# Designing a minibinder against Hfq

The target is the RNA-binding protein Hfq.

Target sequence: MAERSQNLQDLFLNSVRKSKNPLTIFLINGVKLTGVVTSFDNFCVLLRRDGHSQLVYKHAISTIMPSQPVQMFDGEESQGA

Starting binder sequence: SPISEKELKEFEKKAKRAVKKLLSKEQRKKYGEPYVKAIKAGNSPLLEIDAGFKSDEDAEEFEKKLLKLFQ

Modelled complex:
């Protein structure tokens, strides 16, 4: 279960990065970020918005809401915290 | 545990040094001093960077290098 969730997270992030799908990211402290994923690794996600880069640690993220539907092999997935 | 102001400022200082190292002399001369700010995001920092890139290609190359420094 946990490994499948992690694999789906990577698939999701790659999909939105490749498609330049704008995201809204809600952080655990209530802060809202918007932008397009340009890069990520096991610990961090980089978002780009209007020439600015935002580096955020994955463990600070509560929820990710893509602007457009994301294909995840089995249809839509839960993206909640 | 929430990140302290001291830890946040140290992270910001480290991030500023890292960003300046990753930028070429030509880029720093052309676009000026990069903007780097660290903001609290619960237990960890959020980093905002504006290095003046005018193309997404240059920004993505910089960002890949930056990620390797913040593991």
């Amino acid at each position: 279960m946990a490994e499948r969730s992690q694999n789906l997270q990577d698939l999701f992030l790659n999909s939105v990065r490749k498609s330049k799908n704008p995201l809204t990211i809600f952080l655990i402290n209530g802060v809202k970020l918007t932008g397009v994923v340009t890069s990520f690794d096991n610990f961090c996600v980089l978002l780009r918005r209007d020439g600015h880069s935002q580096l955020v640690y994955k463990h600070a993220i509560s929820t990710i809401m893509p602007s457009q539907p994301v294909q995840m092999f089995d249809g839509e997935e839960s993206q909640g915290a | 545990s929430p990140i302290s102001e001291k830890e946040l400022k140290e992270f910001e200082k480290k991030a500023k040094r890292a960003v300046k190292k990753l930028l070429s002399k030509e880029q720093r001369k052309k676009y000026g001093e990069p903007y780097v700010k660290a903001i609290k995001a619960g237990n960890s920092p959020l980093l905002e960077i504006d290095a003046g890139f005018k193309s997404d290609e240059d920004a993505e190359e910089f960002e890949k290098k930056l990620l390797k420094l913040f593991q």

All structures and effects on binding described here are computed predictions, not laboratory measurements.

## Step 1: K40L/D50P

The starting design is our first reference. Its K40, in strand 1, makes a backbone hydrogen bond to target N29, while its loop residue D50 rests against target H52 and hydrogen-bonds to it. Provided K40L/D50P is present, the binder's hold is predicted to loosen greatly, so the pair is dropped. No reliable bound arrangement emerges. Proline cannot supply aspartate's side-chain hydrogen bond and may strain the loop, but either substitution could be responsible.

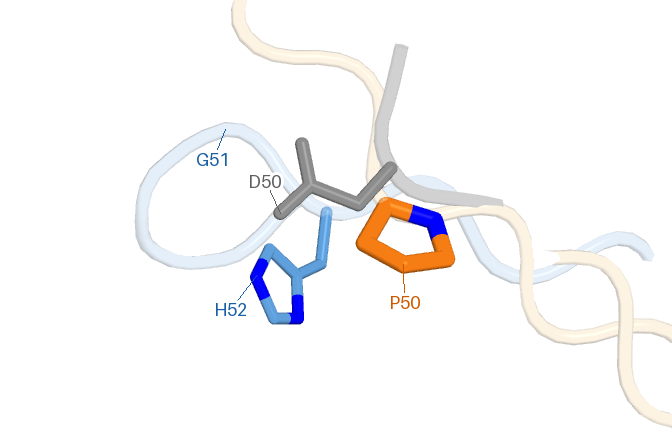
Binder D50P near target G51 and H52, with the old side chain gray, the new one orange and target residues blue. In every panel, a dashed line is a polar contact in that particular model; the text goes by what most predictions agree on, which may be fewer bonds.

## Step 2: I49L/K64A

Binder I49, in strand 2, pairs its backbone with that of target S53; binder K64, in helix 3, only grazes target S39. The I49L/K64A variant is predicted to bind about as well as the reference, which stays in place. Leucine keeps the pairing, and alanine still grazes S39. Some contacts shift elsewhere, but neither original side chain appears essential.

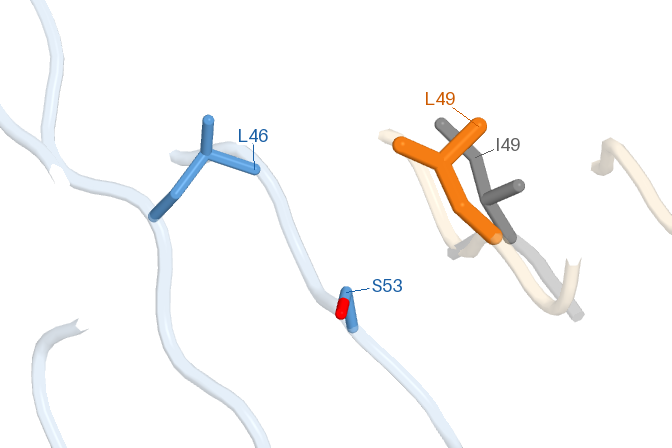
Binder I49L beside target L46 and S53.

## Step 3: S44V/D56E

Binder S44, in strand 2, lies against target Y57 and H59 and hydrogen-bonds to the histidine. Binder D56, in helix 3, forms a salt bridge with target R48. With S44V/D56E, the design is likely a poorer binder than the reference and is set aside. Valine touches target A60 instead, and glutamate bridges to target K20. Losing the serine hydroxyl is a plausible cost, though it cannot be separated from the relocated salt bridge.

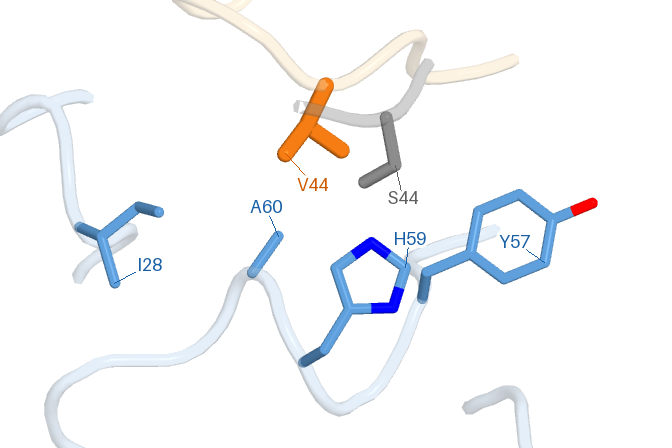
Binder S44V among target I28, Y57, H59 and A60.

## Step 4: L46A

Binder L46, in strand 2, nestles against target L33 and V56. With L46A, the predicted association deteriorates, so leucine stays. Alanine still reaches V56 but loses L33, suggesting that a methyl group is too small to cover this hydrophobic patch.

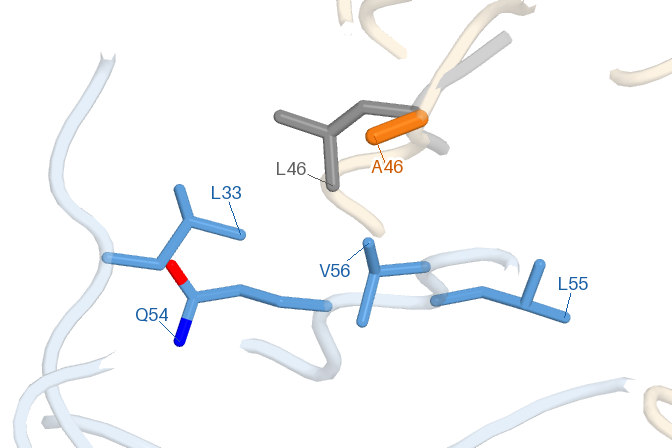
Binder L46A with target L33, Q54, L55 and V56.

## Step 5: G42N

Binder G42 sits in the loop between strands 1 and 2, just brushing target I28 and N29. Once G42N is present, the binder's hold is expected to loosen, and glycine is retained. Asparagine makes fuller contact with I28, so the local contacts do not explain the loss. The turn may need a backbone shape that glycine adopts more easily.

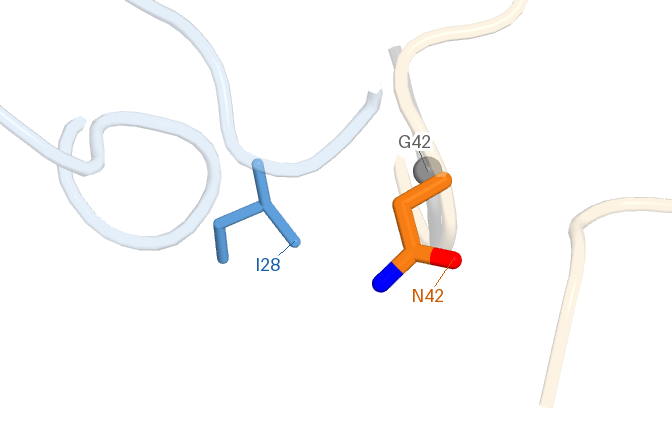
Binder G42N next to target I28.

## Step 6: A51V/E63D

Binder A51, in a loop, has no lasting contact with the target. Binder E63, in helix 3, hydrogen-bonds to target T38 and S53 and leans on target L46 and S53. The A51V/E63D variant is predicted to bind better and becomes the reference.

The shorter aspartate gives up S53, keeps T38 and L46, and forms a salt bridge with target R48. Binder D56 loses its own bridge to that arginine, while binder E60 gains one to target K20. This rearrangement of charges may explain the gain, although V51, still without a steady contact, could help by shaping the binder's loop.

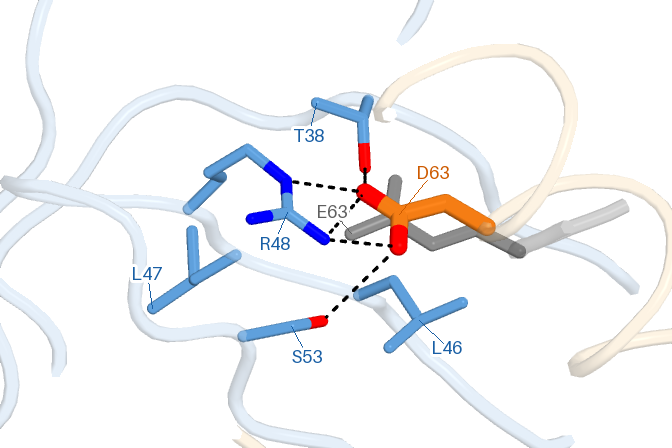
Binder E63D with target T38, L46, R48 and S53.

## Step 7: P45M

Binder P45, in strand 2, sits against the ring of target Y57. P45M likely makes a far poorer binder than the reference and is rejected. Methionine only skims target L55 and Y57, and neighboring binder S44 also loses its contact with Y57. Proline's compact ring probably both fits the tyrosine and holds this stretch of backbone in position.

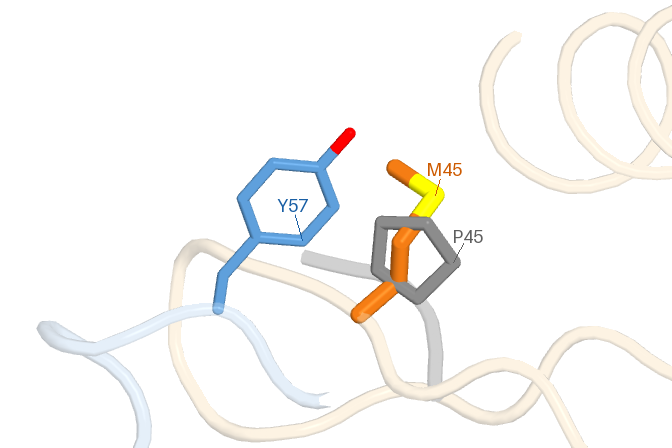
Binder P45M beside target Y57.

## Step 8: L47F/D63F

Binder L47, in strand 2, meets target L55 through both backbone hydrogen bonding and packing; binder D63 engages target T38, L46 and R48. With L47F/D63F, the modelled association deteriorates sharply, and the reference stands. Binder F47 preserves the leucine's contacts. Binder F63 lies against target L46 and S53 but has neither the hydrogen bond to T38 nor the salt bridge to R48. Those polar losses are a likely cause, though extra bulk at position 47 may contribute.

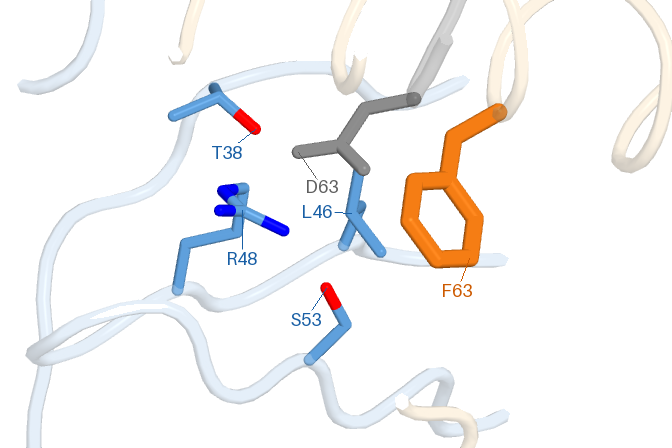
Binder D63F among target T38, L46, R48 and S53.

## Step 9: L47I

Binder L47, paired with target L55 and resting against it, now changes alone. Provided L47I is present, the binder's hold is predicted to tighten, and this design becomes the reference. Isoleucine keeps the backbone pairing but loses the packing, while binder L46 gains contact with target Q54. The contacts offer no clear explanation. Side chains branched at the beta carbon favor extended backbones, so isoleucine may steady the strand that pairs with Hfq.

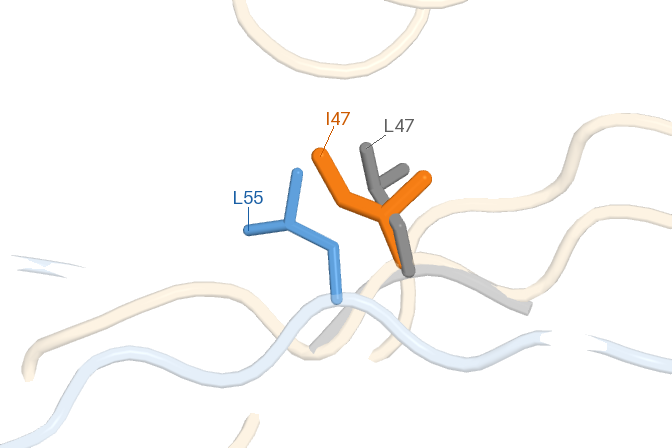
Binder L47I alongside target L55.

## Step 10: A59D/K64T

In helix 3, binder A59 touches target R48, and binder K64 now lies near the like-charged target R17. The A59D/K64T variant is predicted to bind worse and is discarded. Aspartate adds a salt bridge to R48, and threonine removes the charge repulsion while grazing target S39. However, binder E60 loses its bridge to target K20, and binder D63 sits less closely against target T38. Crowding another acid among binder D56, E60 and D63 may outweigh the benefits, but the threonine could also weaken the helix.

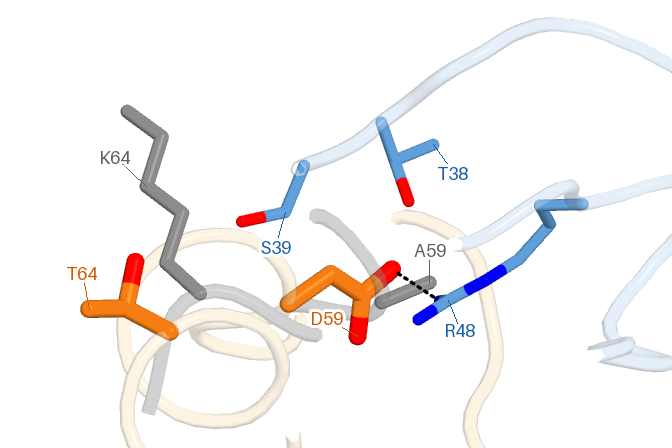
Binder A59D/K64T with target T38, S39 and R48.

## Step 11: L46F/I47Y

Binder L46 contacts target L33, Q54 and V56, and its strand neighbor I47 pairs with the backbone of target L55. With L46F/I47Y, the design is likely a much poorer binder than the reference, so neither substitution is kept. Phenylalanine reaches target L27 and V31 as well as L33 and V56, and tyrosine leans on L55. Meanwhile, binder S44 and P45 both lose their packing with target Y57. One or both rings may displace the start of the strand, so broader local contact need not mean a better fit.

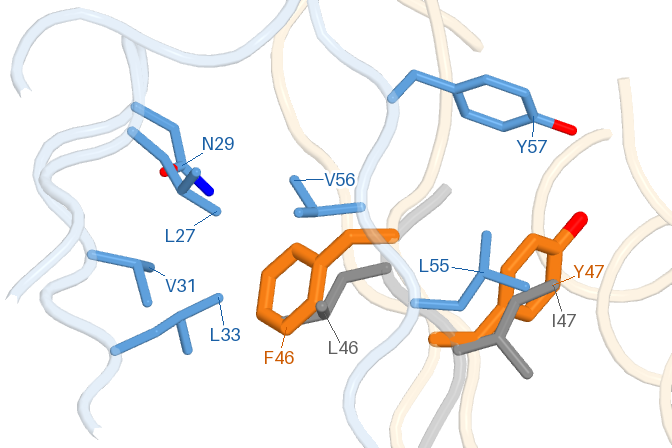
Binder L46F/I47Y among target L27, V31, L33, L55, V56 and Y57.

## Step 12: E48F/K64R

Binder E48, in strand 2, makes only glancing contact with target S53 and Q54, and binder K64 remains near target R17. With E48F/K64R, the predicted association holds about level, leaving the reference unchanged. Phenylalanine settles against Q54 as binder L46 loses that contact, and arginine merely brushes target T38 and S39. The gains and losses seem to cancel.

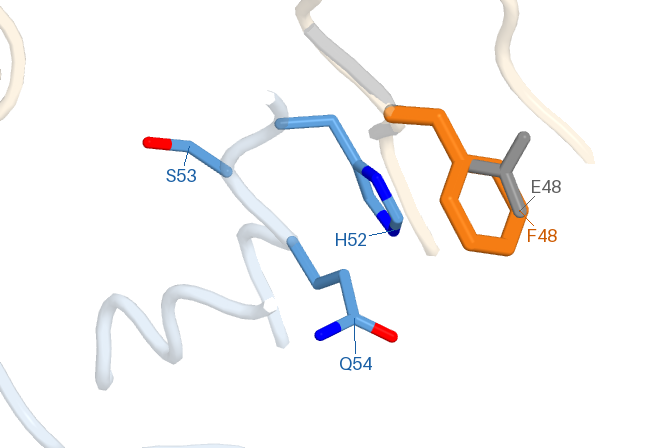
Binder E48F near target H52, S53 and Q54.

## Step 13: L67M

Binder L67, in helix 3, fits against target S39, F40, D41 and L46. When L67M is present, the binder's hold is expected to stay much the same, and the reference keeps leucine. Methionine retains these partners and adds target C44 and V45. Its longer reach may be offset by the cost of ordering a more flexible side chain.

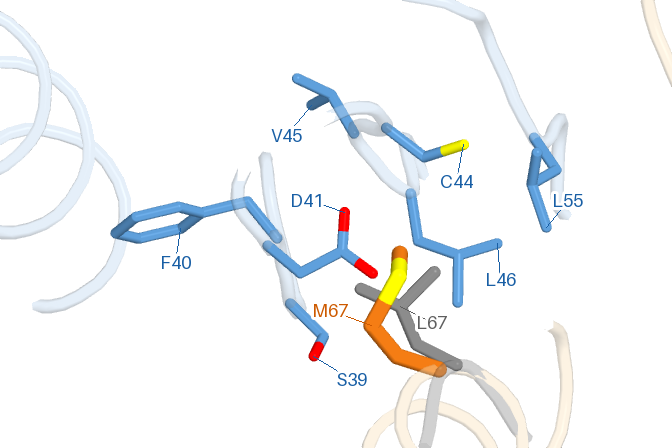
Binder L67M with target S39, F40, D41, C44, V45 and L46.

## Step 14: I47K/K64F

Binder I47 pairs its backbone with target L55, while binder K64 sits close to target R17. The I47K/K64F variant is predicted to bind far worse and is abandoned. The binder cannot be placed on the target with confidence, so there are no new contacts to interpret. A charge beside the hydrophobic L55 could disrupt strand pairing, but the phenylalanine may share the blame.

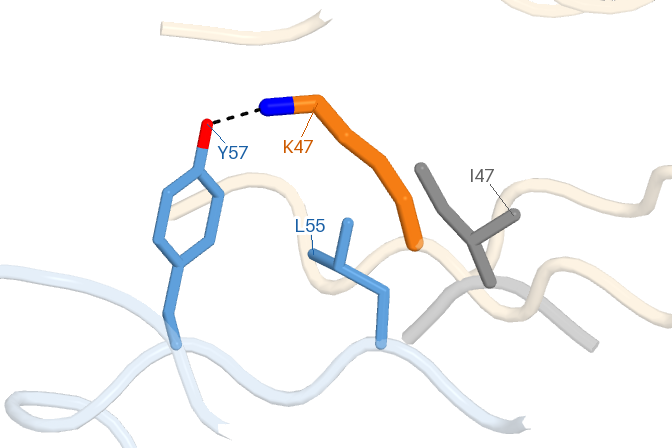
Binder I47K near target L55 and Y57.

## Step 15: Q71N

Q71, the binder's C-terminal residue, scarcely reaches target D41. Q71N gives a binder likely on par with the reference and is not carried forward. Asparagine forms a hydrogen bond to D41, but at a chain end such a bond probably competes with water and adds little.

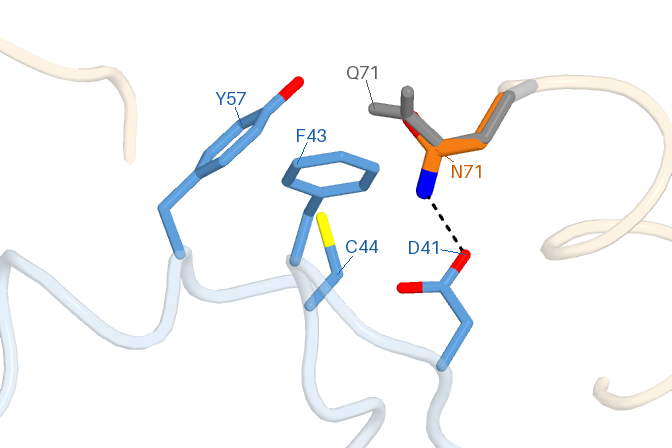
Binder Q71N with target D41, F43, C44 and Y57.

## Step 16: P45G

Binder P45 still rests on target Y57 in the reference. With P45G, the computed association deteriorates severely, so proline stays. Glycine hardly meets the tyrosine, and binder S44 loses it too, just as with P45M. Since a longer and a smaller residue have the same effect, proline's ring shape and backbone restraint seem to matter more than size alone.

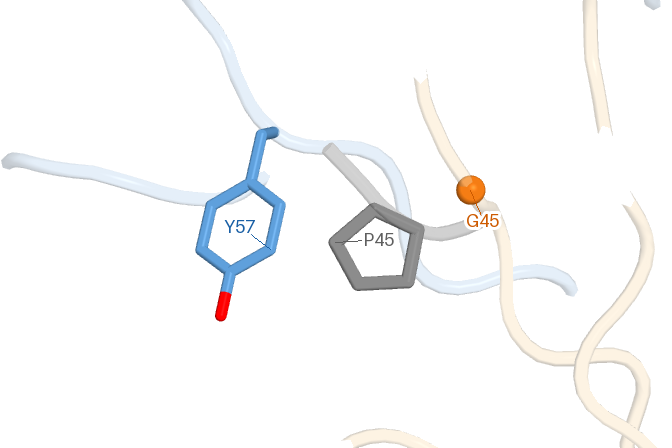
Binder P45G beside target Y57.

## Step 17: A41V/I49S

Binder A41, in strand 1, lightly touches target L27, N29 and A60; binder I49 pairs with the backbone of target S53. Provided A41V/I49S is present, the binder's hold is predicted to tighten, and both substitutions are adopted.

Valine fits snugly against the residues that alanine only approaches, and serine preserves the backbone pairing. Binder N43 gains a hydrogen bond to target H59, while target R48 gains a backbone hydrogen bond from binder V51 and contact with binder F53. Valine plausibly fills spare space and serine may let the following loop settle, but neither is tested alone.

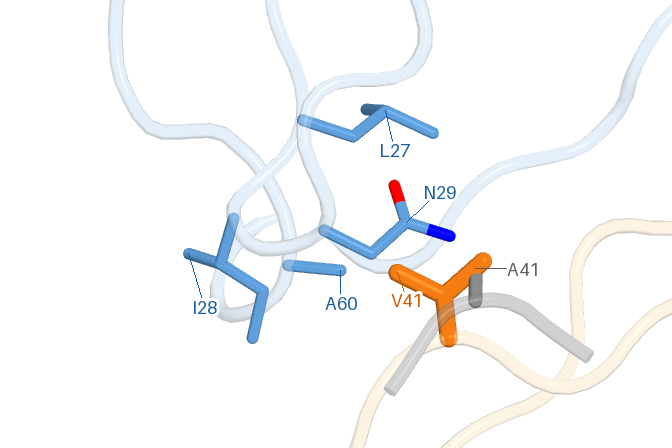
Binder A41V among target L27, I28, N29 and A60.

## The resulting design

The best design carries A41V/L47I/I49S/A51V/E63D. It is predicted to bind far better than the starting design, with a confidently modelled interface.

Final binder sequence: SPISEKELKEFEKKAKRAVKKLLSKEQRKKYGEPYVKAIKVGNSPLIESDVGFKSDEDAEEFDKKLLKLFQ

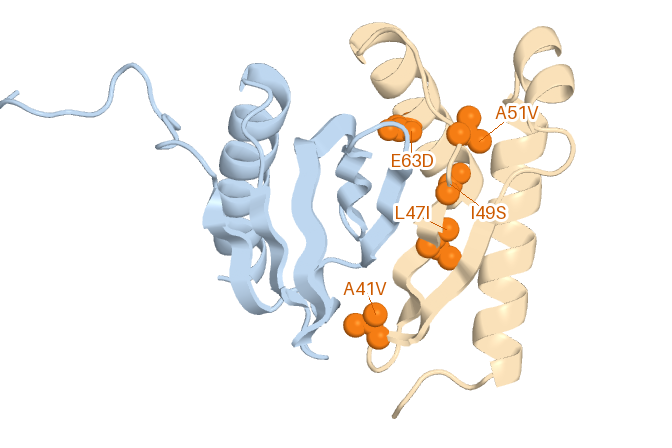
The final complex, with Hfq pale blue, the binder pale orange and side chains that differ from the start as orange spheres.

## What Hfq wants from a binder

The predictions favor a binder strand that pairs with target L55 and S53 through the backbone at positions 47 and 49. Isoleucine is preferred over leucine at 47, whereas isoleucine, leucine and serine all maintain the pairing at 49. Nearby, the favored binder residues are a leucine at 46 over target L33 and V56, a proline at 45 against target Y57, and a glycine in the turn at 42. Paired substitutions also suggest a serine at 44 to hydrogen-bond with target H59, and a valine at 41 against target L27, N29 and A60.

On binder helix 3, the predictions favor a short acid at 63, between target T38 and R48, though this too rests on paired substitutions. Leucine or methionine suits position 67, against target F40 and L46, while binder F70, never varied, covers target L55 and Y57. Binder positions 48, 64 and 71 tolerate at least some change.

The predictions argue against replacing binder P45 or shrinking binder L46. With less certainty about the individual cause, they also disfavor aromatic rings at binder positions 46, 47 and 63, lysine at 47, proline at 50 and an extra acid at 59. Added contacts appear worthwhile only when the existing fit is preserved.